Engineer: Which surface of the target does the binder cover?

Analyst: Mainly a hydrophobic helix face and the adjoining loop of a Paenibacillus acyl carrier protein, plus both chain ends. All structures and binding outcomes here are computed, not measured.

Engineer: The target sequence is: MTRSEIEAKLKQIIIDTLKDEIALEHLNLEDKFEELGINSVIFIKTVVMIELDFNIEFDDSDLNVANFTDLKSLTDHVERKVNSAL

The starting antibody Fv, numbered sequentially along each chain, is: VH: EVQLVESGGGVVQPGGSLRLSCAVSGFTVSDHNMHWVRQAPGKGLDWVSLITRLLDLGYYADSVKGRFTISRDSSKNSLYLQMNSLRTEDTALYYCAKDGRFGSGSGIRALAIWGQGTMVTVSS VL: DIQMTQSPSSLSASVGDRVTITCRASQSIYLNLNWYQQKPGKAPKLLIYVASRLQSGVPSRFSGSGSGTDFTLTISSLQPEDFATYYCQQDDDYELTFGPGTKVDIK

Predicted structure:
């Protein structure tokens, strides 16, 4: 899976999970999750869908939204997990 | 010793209900994704449902959506499948299963641990 | 959902034969394919995960290969205890899908 495919799929997961809660048209790689209104509950819902759609598992230490400032940092993490499963 | 023991199967008429249980020992049921898989007599394997380790979210095969509910009770270390509005095509041996953790950060949904199953027969 | 097919549906072989079973997905599932053995009256047993990785305790005569849409399970030297039905299963999607199975009979 290429980084471009991971990024696109991850964007769609976030849009689908949060479509009624935030402005989806403004979701950029550098947008900070705190400024988008993504709290701990919303983040864990996103992680559930990431785990299911990418067939990966977050470690317990990675379940904290504070560890991920923006979509770019989350994409970096997902790419590492997908590649280490190989 | 890791063990999954299913129970609650039986004979029921179409439209009836059953609740299946899966008693878990050797690991904590809430730490893992857990699944139900069924097998009609003489047929192949048919995935039914999963419950996620995070947030206890249930996901279902289209053929059972709206009729079946997966749940678990951490205090009893048990998994459940509530089956309502049963149909003759639901007749099968029902297994509970744990997906495996294969290396750090992997959520591979290979079903590493299975029970022996409990038989559900739906007939008039 | 992702449809899985297997070939052949059944086969007969002699002890010592090399047996190959194929599995095909309706779309690319990358390496997200697992193989199971099921003997009559028993629960399925995981053999292979991530297309080619051997589960602990599984004899080395079992191997898996493939990626994308086409996958193969190989038994290098068939043994009497290998009489069983073999299933592939994809885990690329949360809705898991099994192949229809391949029955292996020992001559």
């Amino acid at each position: 899976m290429t980084r471009s495919e991971i990024e696109a799929k991850l964007k769609q997961i976030i849009i689908d999970t949060l479509k009624d809660e935030i402005a989806l048209e403004h979701l950029n790689l550098e947008d900070k999750f705190e400024e988008l209104g993504i709290n701990s509950v919303i983040f864990i819902k996103t992680v559930v869908m990431i785990e299911l759609d990418f067939n990966i598992e977050f470690d317990d230490s990675d379940l904290n939204v504070a560890n991920f400032t923006d979509l770019k940092s989350l994409t970096d993490h997902v790419e590492r997990k997908v590649n280490s499963a190989l | 010793e890791v063990q999954l023991v299913e129970s609650g199967g039986g004979v029921v008429q179409p439209g009836g209900s059953l609740r299946l249980s899966c008693a878990v020992s050797g690991f904590t049921v809430s730490d893992h994704n857990m699944h139900w898989v069924r097998q009609a007599p003489g047929k192949g394997l048919d995935w039914v449902s999963l419950i996620t380790r995070l947030l206890d979210l249930g996901y279902y095969a289209d053929s059972v959506k709206g009729r079946f509910t997966i749940s678990r009770d951490s205090s009893k270390n048990s998994l459940y499948l509530q089956m309502n509005s049963l149909r003759t095509e639901d007749t099968a041996l029902y297994y509970c299963a744990k997906d495996g953790r294969f290396g750090s950060g992997s959520g591979i949904r290979a079903l590493a641990i299975w029970g022996q199953g409990t038989m559900v027969t739906v007939s008039s | 959902d992702i449809q899985m097919t297997q070939s052949p549906s059944s086969l007969s072989a002699s002890v010592g034969d090399r047996v190959t079973i194929t599995c095909r997905a309706s779309q690319s599932i990358y390496l997200n394919l697992n193989w199971y053995q099921q003997k009559p009256g028993k629960a399925p047993k995981l053999l292979i995960y991530v297309a080619s990785r051997l589960q602990s305790g599984v004899p080395s005569r079992f191997s898996g290969s493939g990626s994308g849409t086409d996958f193969t399970l190989t038994i290098s030297s068939l043994q009497p205890e290998d009489f069983a039905t073999y299933y592939c299963q994809q885990d690329d999607d949360y809705e898991l899908t099994f192949g229809p199975g391949t029955k292996v009979d020992i001559k």

If I introduce heavy-chain R53V/R109E and light-chain N32F, does predicted binding go down? Heavy-chain R53 forms salt bridges with target E51 and E57, while R109 and N32 hydrogen-bond to target N55.

Analyst: Yes, it drops sharply, and no reliable pose emerges. Losing positive charge against an acidic surface may hurt, but the edits cannot be separated.

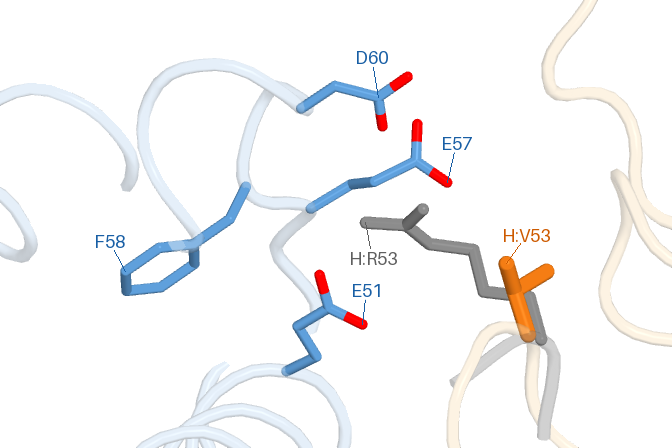
Heavy-chain R53V overlaid on the reference pose near target E51, E57, F58 and D60, with the old side chain gray, the new orange and the target blue. Here and below, any dashes link polar atoms that lie close in one sampled model; the text follows the consensus of the predictions, so the two can differ.

Engineer: Characterise the effect of heavy-chain L55S/L57M/S106I. L55 rests on target I44 and K45, L57 on V48, and S106 grazes I56 and E57.

Analyst: Unfavourable: predicted binding suffers. The pose is uncertain, though a small polar serine plausibly covers the helix less well than leucine.

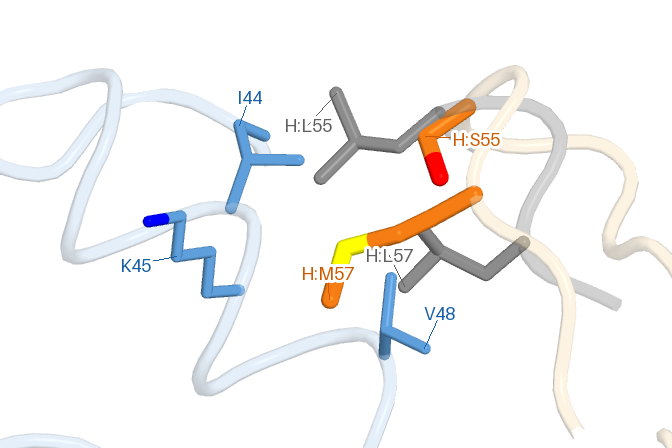
Heavy-chain L55S/L57M near target I44, K45 and V48.

Engineer: Weaker or stronger with heavy-chain L54N? That CDR-H2 leucine lies against target L63.

Analyst: Far weaker, by prediction, with no dependable pose. Asparagine is similar in size but polar, so this spot probably needs a hydrophobic side chain.

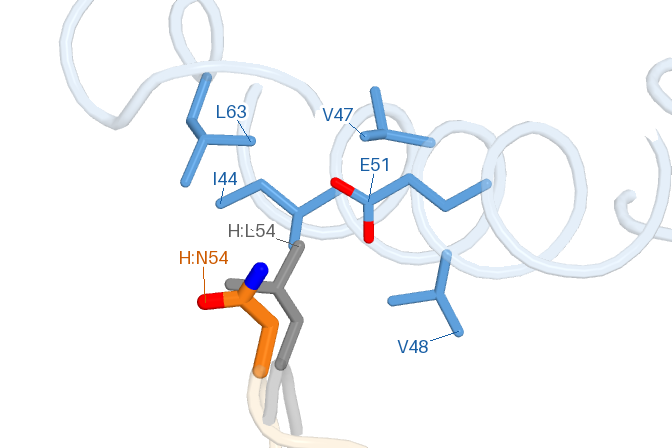
Heavy-chain L54N near target I44, V47, V48, E51 and L63.

Engineer: What happens with heavy-chain S106K, at the CDR-H3 serine that brushes target I56 and E57?

Analyst: Binding likely stays put. The lysine hydrogen-bonds to target S84 and leans on L86, but such peripheral contacts may only replace contacts with water. The starting design remains the reference.

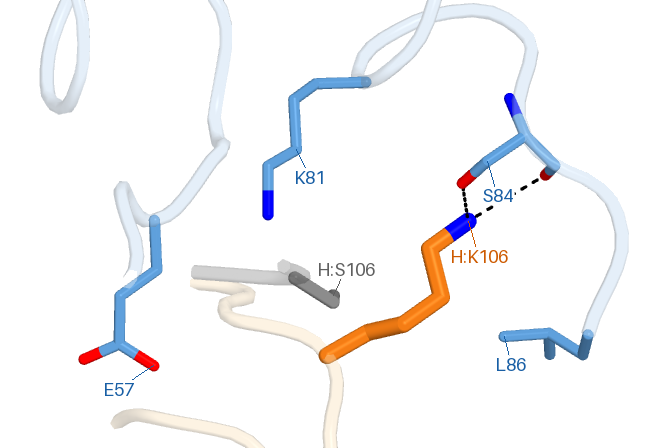
Heavy-chain S106K near target E57, K81, S84 and L86.

Engineer: Does heavy-chain R53Y/light-chain D91K disrupt association? R53 pairs with target E51 and E57, and D91 hydrogen-bonds to N55.

Analyst: No, predicted association is about the same. The tyrosine packs against and hydrogen-bonds to target E51, while the lysine reaches the D53 backbone and lies on N55. Either the salt bridges are replaceable or the edits offset each other.

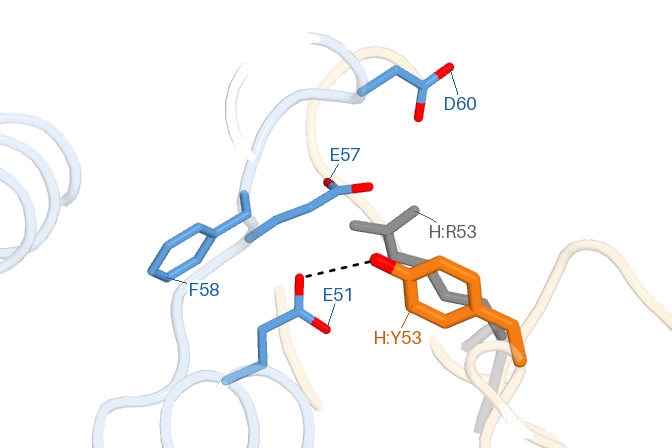
Heavy-chain R53Y near target E51, E57, F58 and D60.

Engineer: I only have budget for improvements. Does heavy-chain L57K/R109D qualify? L57 covers target V48, and R109 contacts L52 and N55.

Analyst: It doesn't; predicted binding falls steeply, leaving no trustworthy pose. A charge beside hydrophobic V48 and an acid near target E51 could each be costly.

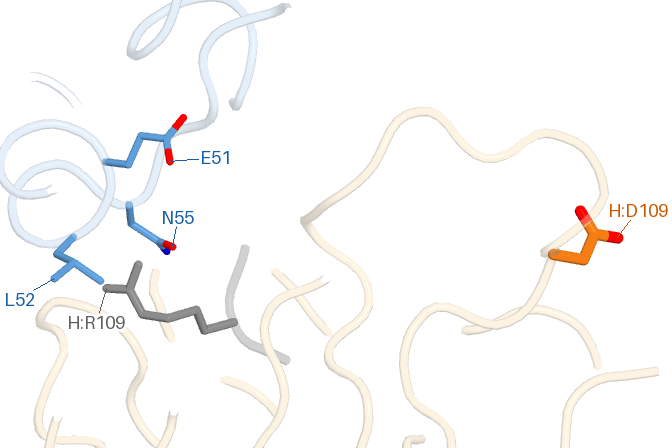
Heavy-chain R109D overlaid on the reference pose near target E51, L52 and N55.

Engineer: If I introduce light-chain Y94K, where the CDR-L3 tyrosine sits on target L52, does binding go down?

Analyst: No, it is predicted to go up, and this mutant becomes the reference. Lysine keeps the L52 contact. Its charge may suit nearby target D53, although no salt bridge appears.

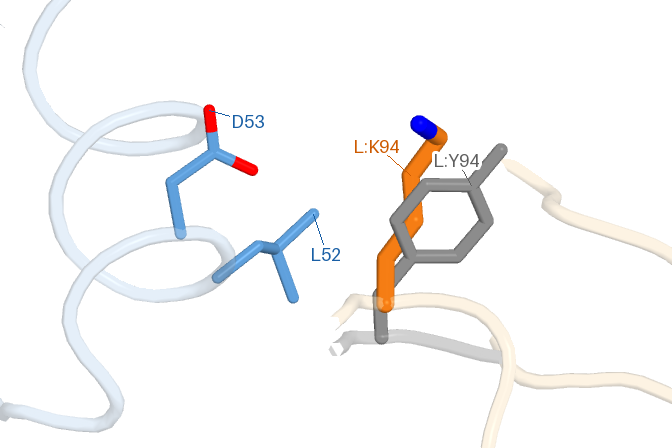
Light-chain Y94K near target L52 and D53.

Engineer: How would you characterise light-chain V50R? This CDR-L2 valine has no lasting target contact.

Analyst: Unfavourable: modelled binding suffers. The arginine packs against target A85 and hydrogen-bonds to its backbone, but light-chain R53 loses its own bond there. The neighbouring arginines may compete.

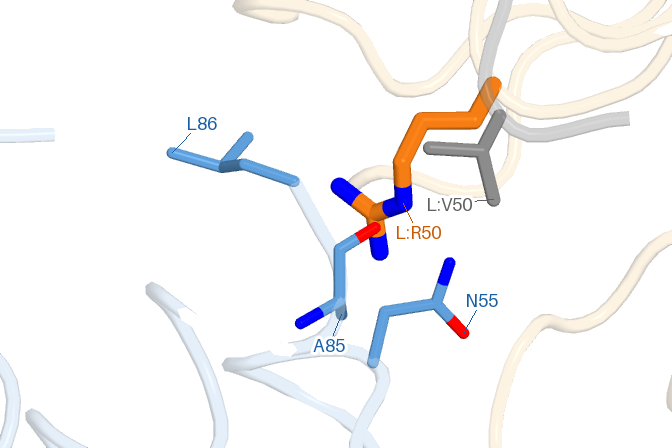
Light-chain V50R near target N55, A85 and L86.

Engineer: Weaker or stronger with heavy-chain R109M? The arginine lies on target L52 and hydrogen-bonds to N55.

Analyst: Weaker, in the prediction. Methionine rests on both and bonds to N55 through the backbone. Losing the positive charge may be the cost in these acidic surroundings.

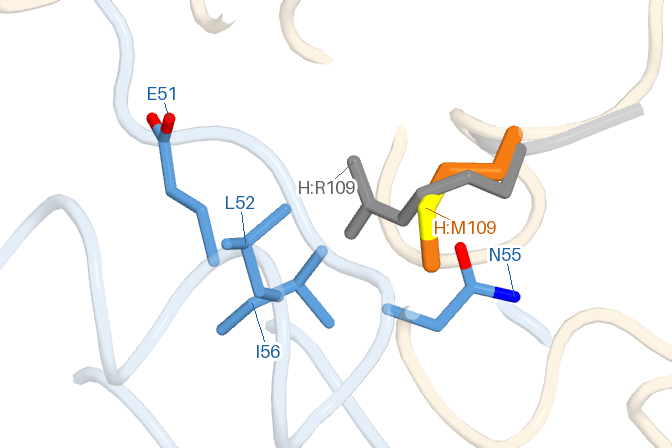
Heavy-chain R109M near target E51, L52, N55 and I56.

Engineer: What happens with heavy-chain R109M/light-chain D91S? In the reference, both positions hydrogen-bond to target N55.

Analyst: Binding likely goes up, and the pair joins Y94K in the reference. Methionine again covers L52 and N55, and serine bonds to N55 through side chain and backbone. Light-chain D92 gains a backbone bond to target K9, though light-chain N32 releases N55. Since R109M alone is predicted to hurt, D91S makes the difference here, perhaps by removing an acid the arginine had balanced.

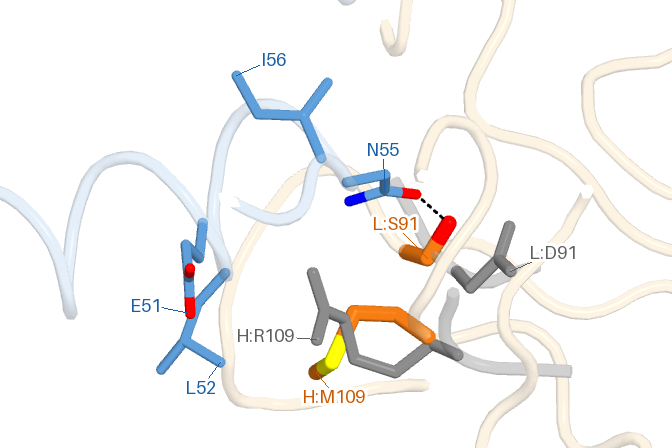
Heavy-chain R109M/light-chain D91S near target E51, L52, N55 and I56.

Engineer: Does heavy-chain S104Y disrupt association? The serine has a backbone hydrogen bond with target K81.

Analyst: Yes, severely, according to the prediction. Tyrosine finds no stable contact, and light-chain S91 loses its backbone bond to target N55. The bulky ring may reshape this glycine-rich CDR-H3.

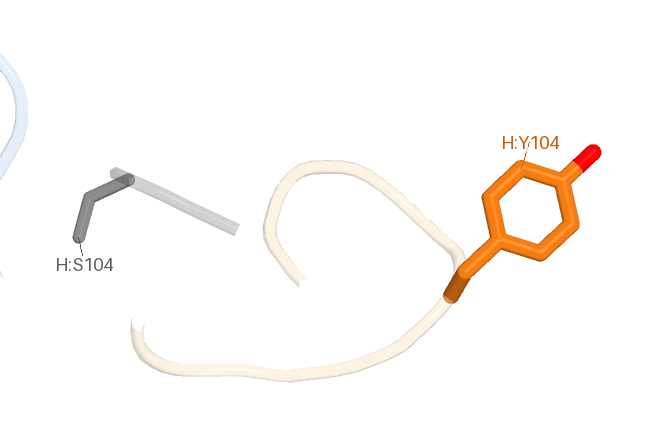
Heavy-chain S104Y, with the old binder overlaid on the new pose and no target residue close enough to draw.

Engineer: Is heavy-chain L54V/light-chain S91R worth my budget? L54 now touches target V48 and L63, and S91 bonds to N55.

Analyst: It isn't; predicted binding goes down. Valine no longer reaches L63, and arginine merely lies against N55. Heavy-chain G105 and G107 also lose backbone bonds to the target loop. Either edit could be responsible.

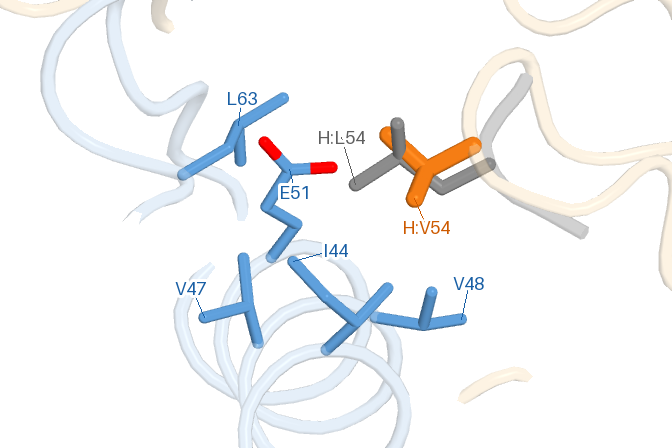
Heavy-chain L54V near target I44, V47, V48, E51 and L63.

Engineer: If I introduce heavy-chain S106A/light-chain D93S, does binding go down? S106 skims target N55, K81 and A85, and D93 hardly meets D53.

Analyst: No, it is expected to hold steady, so the reference stands. Alanine settles on A85, and the new serine stays marginal to D53. Both positions seem to contribute little.

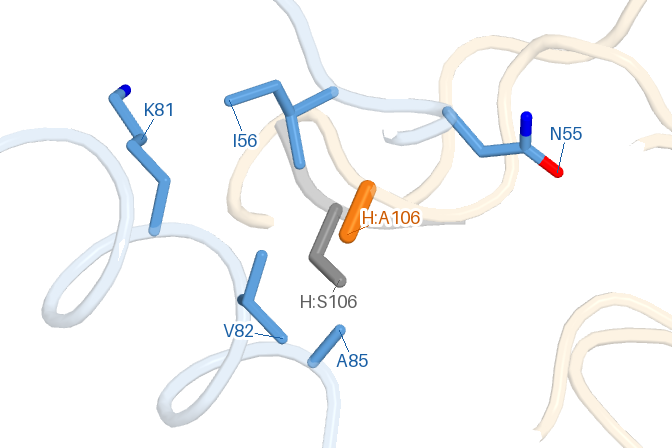
Heavy-chain S106A near target N55, I56, K81, V82 and A85.

Engineer: Characterise heavy-chain Y59P, where the tyrosine presses on target L52.

Analyst: Strongly unfavourable: predicted binding suffers badly. Proline makes no consistent contact, and heavy-chain G105 and G107 lose their backbone bonds to target E57 and N55. Besides removing the ring, proline may distort the strand flanking CDR-H2.

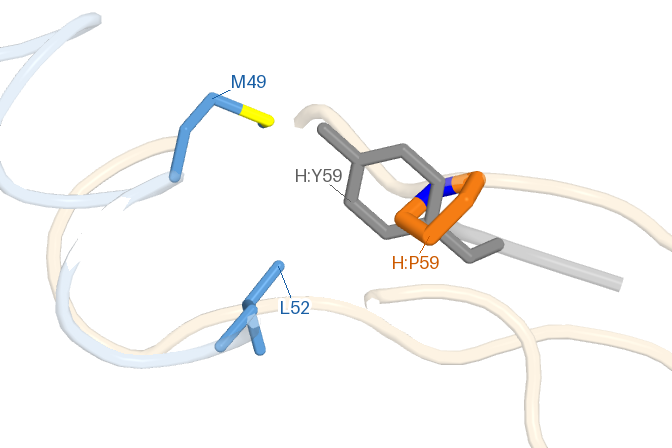
Heavy-chain Y59P near target M49 and L52.

Engineer: Weaker or stronger with heavy-chain S106A and light-chain V50R/R53S? S106 is only lightly engaged, V50 has no regular partner, and light-chain R53 lies on target A85 and L86.

Analyst: Stronger, by prediction, making this the reference. R50 now packs against L86, while light-chain S53 and heavy-chain A106 just graze the target. Moving the arginine rather than adding another may avoid competition, but no edit is isolated. The contacts don't explain the gain well: heavy-chain R101 loses its salt bridge to target E57, and the G105 and G107 backbone bonds disappear.

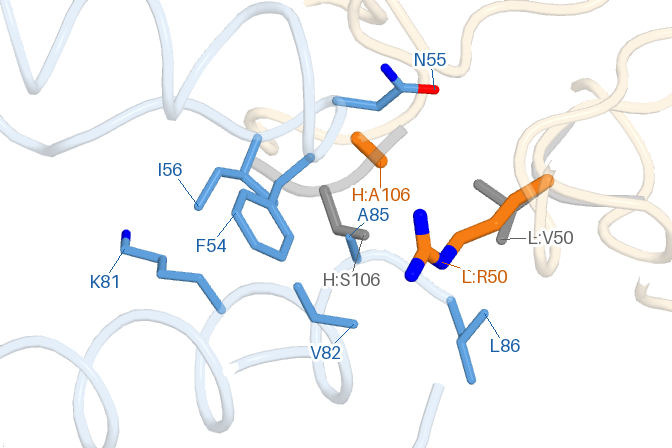
Heavy-chain S106A/light-chain V50R near target F54, N55, I56, K81, V82, A85 and L86.

Engineer: Which design is best overall?

Analyst: That one, carrying heavy-chain S106A/R109M and light-chain V50R/R53S/D91S/Y94K. Its modelled interface is confident, and it is predicted to bind far better than the start.

Its sequence is: VH: EVQLVESGGGVVQPGGSLRLSCAVSGFTVSDHNMHWVRQAPGKGLDWVSLITRLLDLGYYADSVKGRFTISRDSSKNSLYLQMNSLRTEDTALYYCAKDGRFGSGAGIMALAIWGQGTMVTVSS VL: DIQMTQSPSSLSASVGDRVTITCRASQSIYLNLNWYQQKPGKAPKLLIYRASSLQSGVPSRFSGSGSGTDFTLTISSLQPEDFATYYCQQSDDKELTFGPGTKVDIK

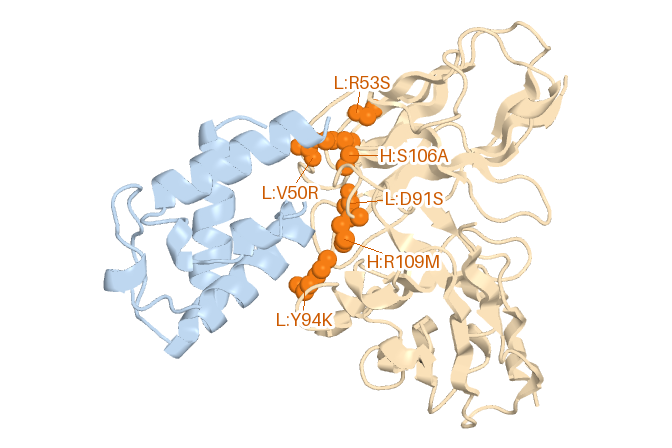
The final complex, with the target pale blue, the binder pale orange and side chains that differ from the start as orange spheres.

Engineer: So what does this target want?

Analyst: The predictions favor hydrophobic cover over target I44, V48, L52 and L63, from heavy-chain L54, L55 and Y59. Heavy-chain R53 meets target E51, though tyrosine is tolerated alongside light-chain D91K. Around target N55 they favor small, polar light-chain S91 paired with heavy-chain M109. They also prefer lysine at light-chain 94 near target D53, and a single CDR-L2 arginine by the target's C-terminus.

They disfavor asparagine at heavy-chain 54, proline at 59, tyrosine at 104, and M109 while light-chain D91 remains. Acids at heavy-chain 109 look risky too, though they appear only alongside other edits.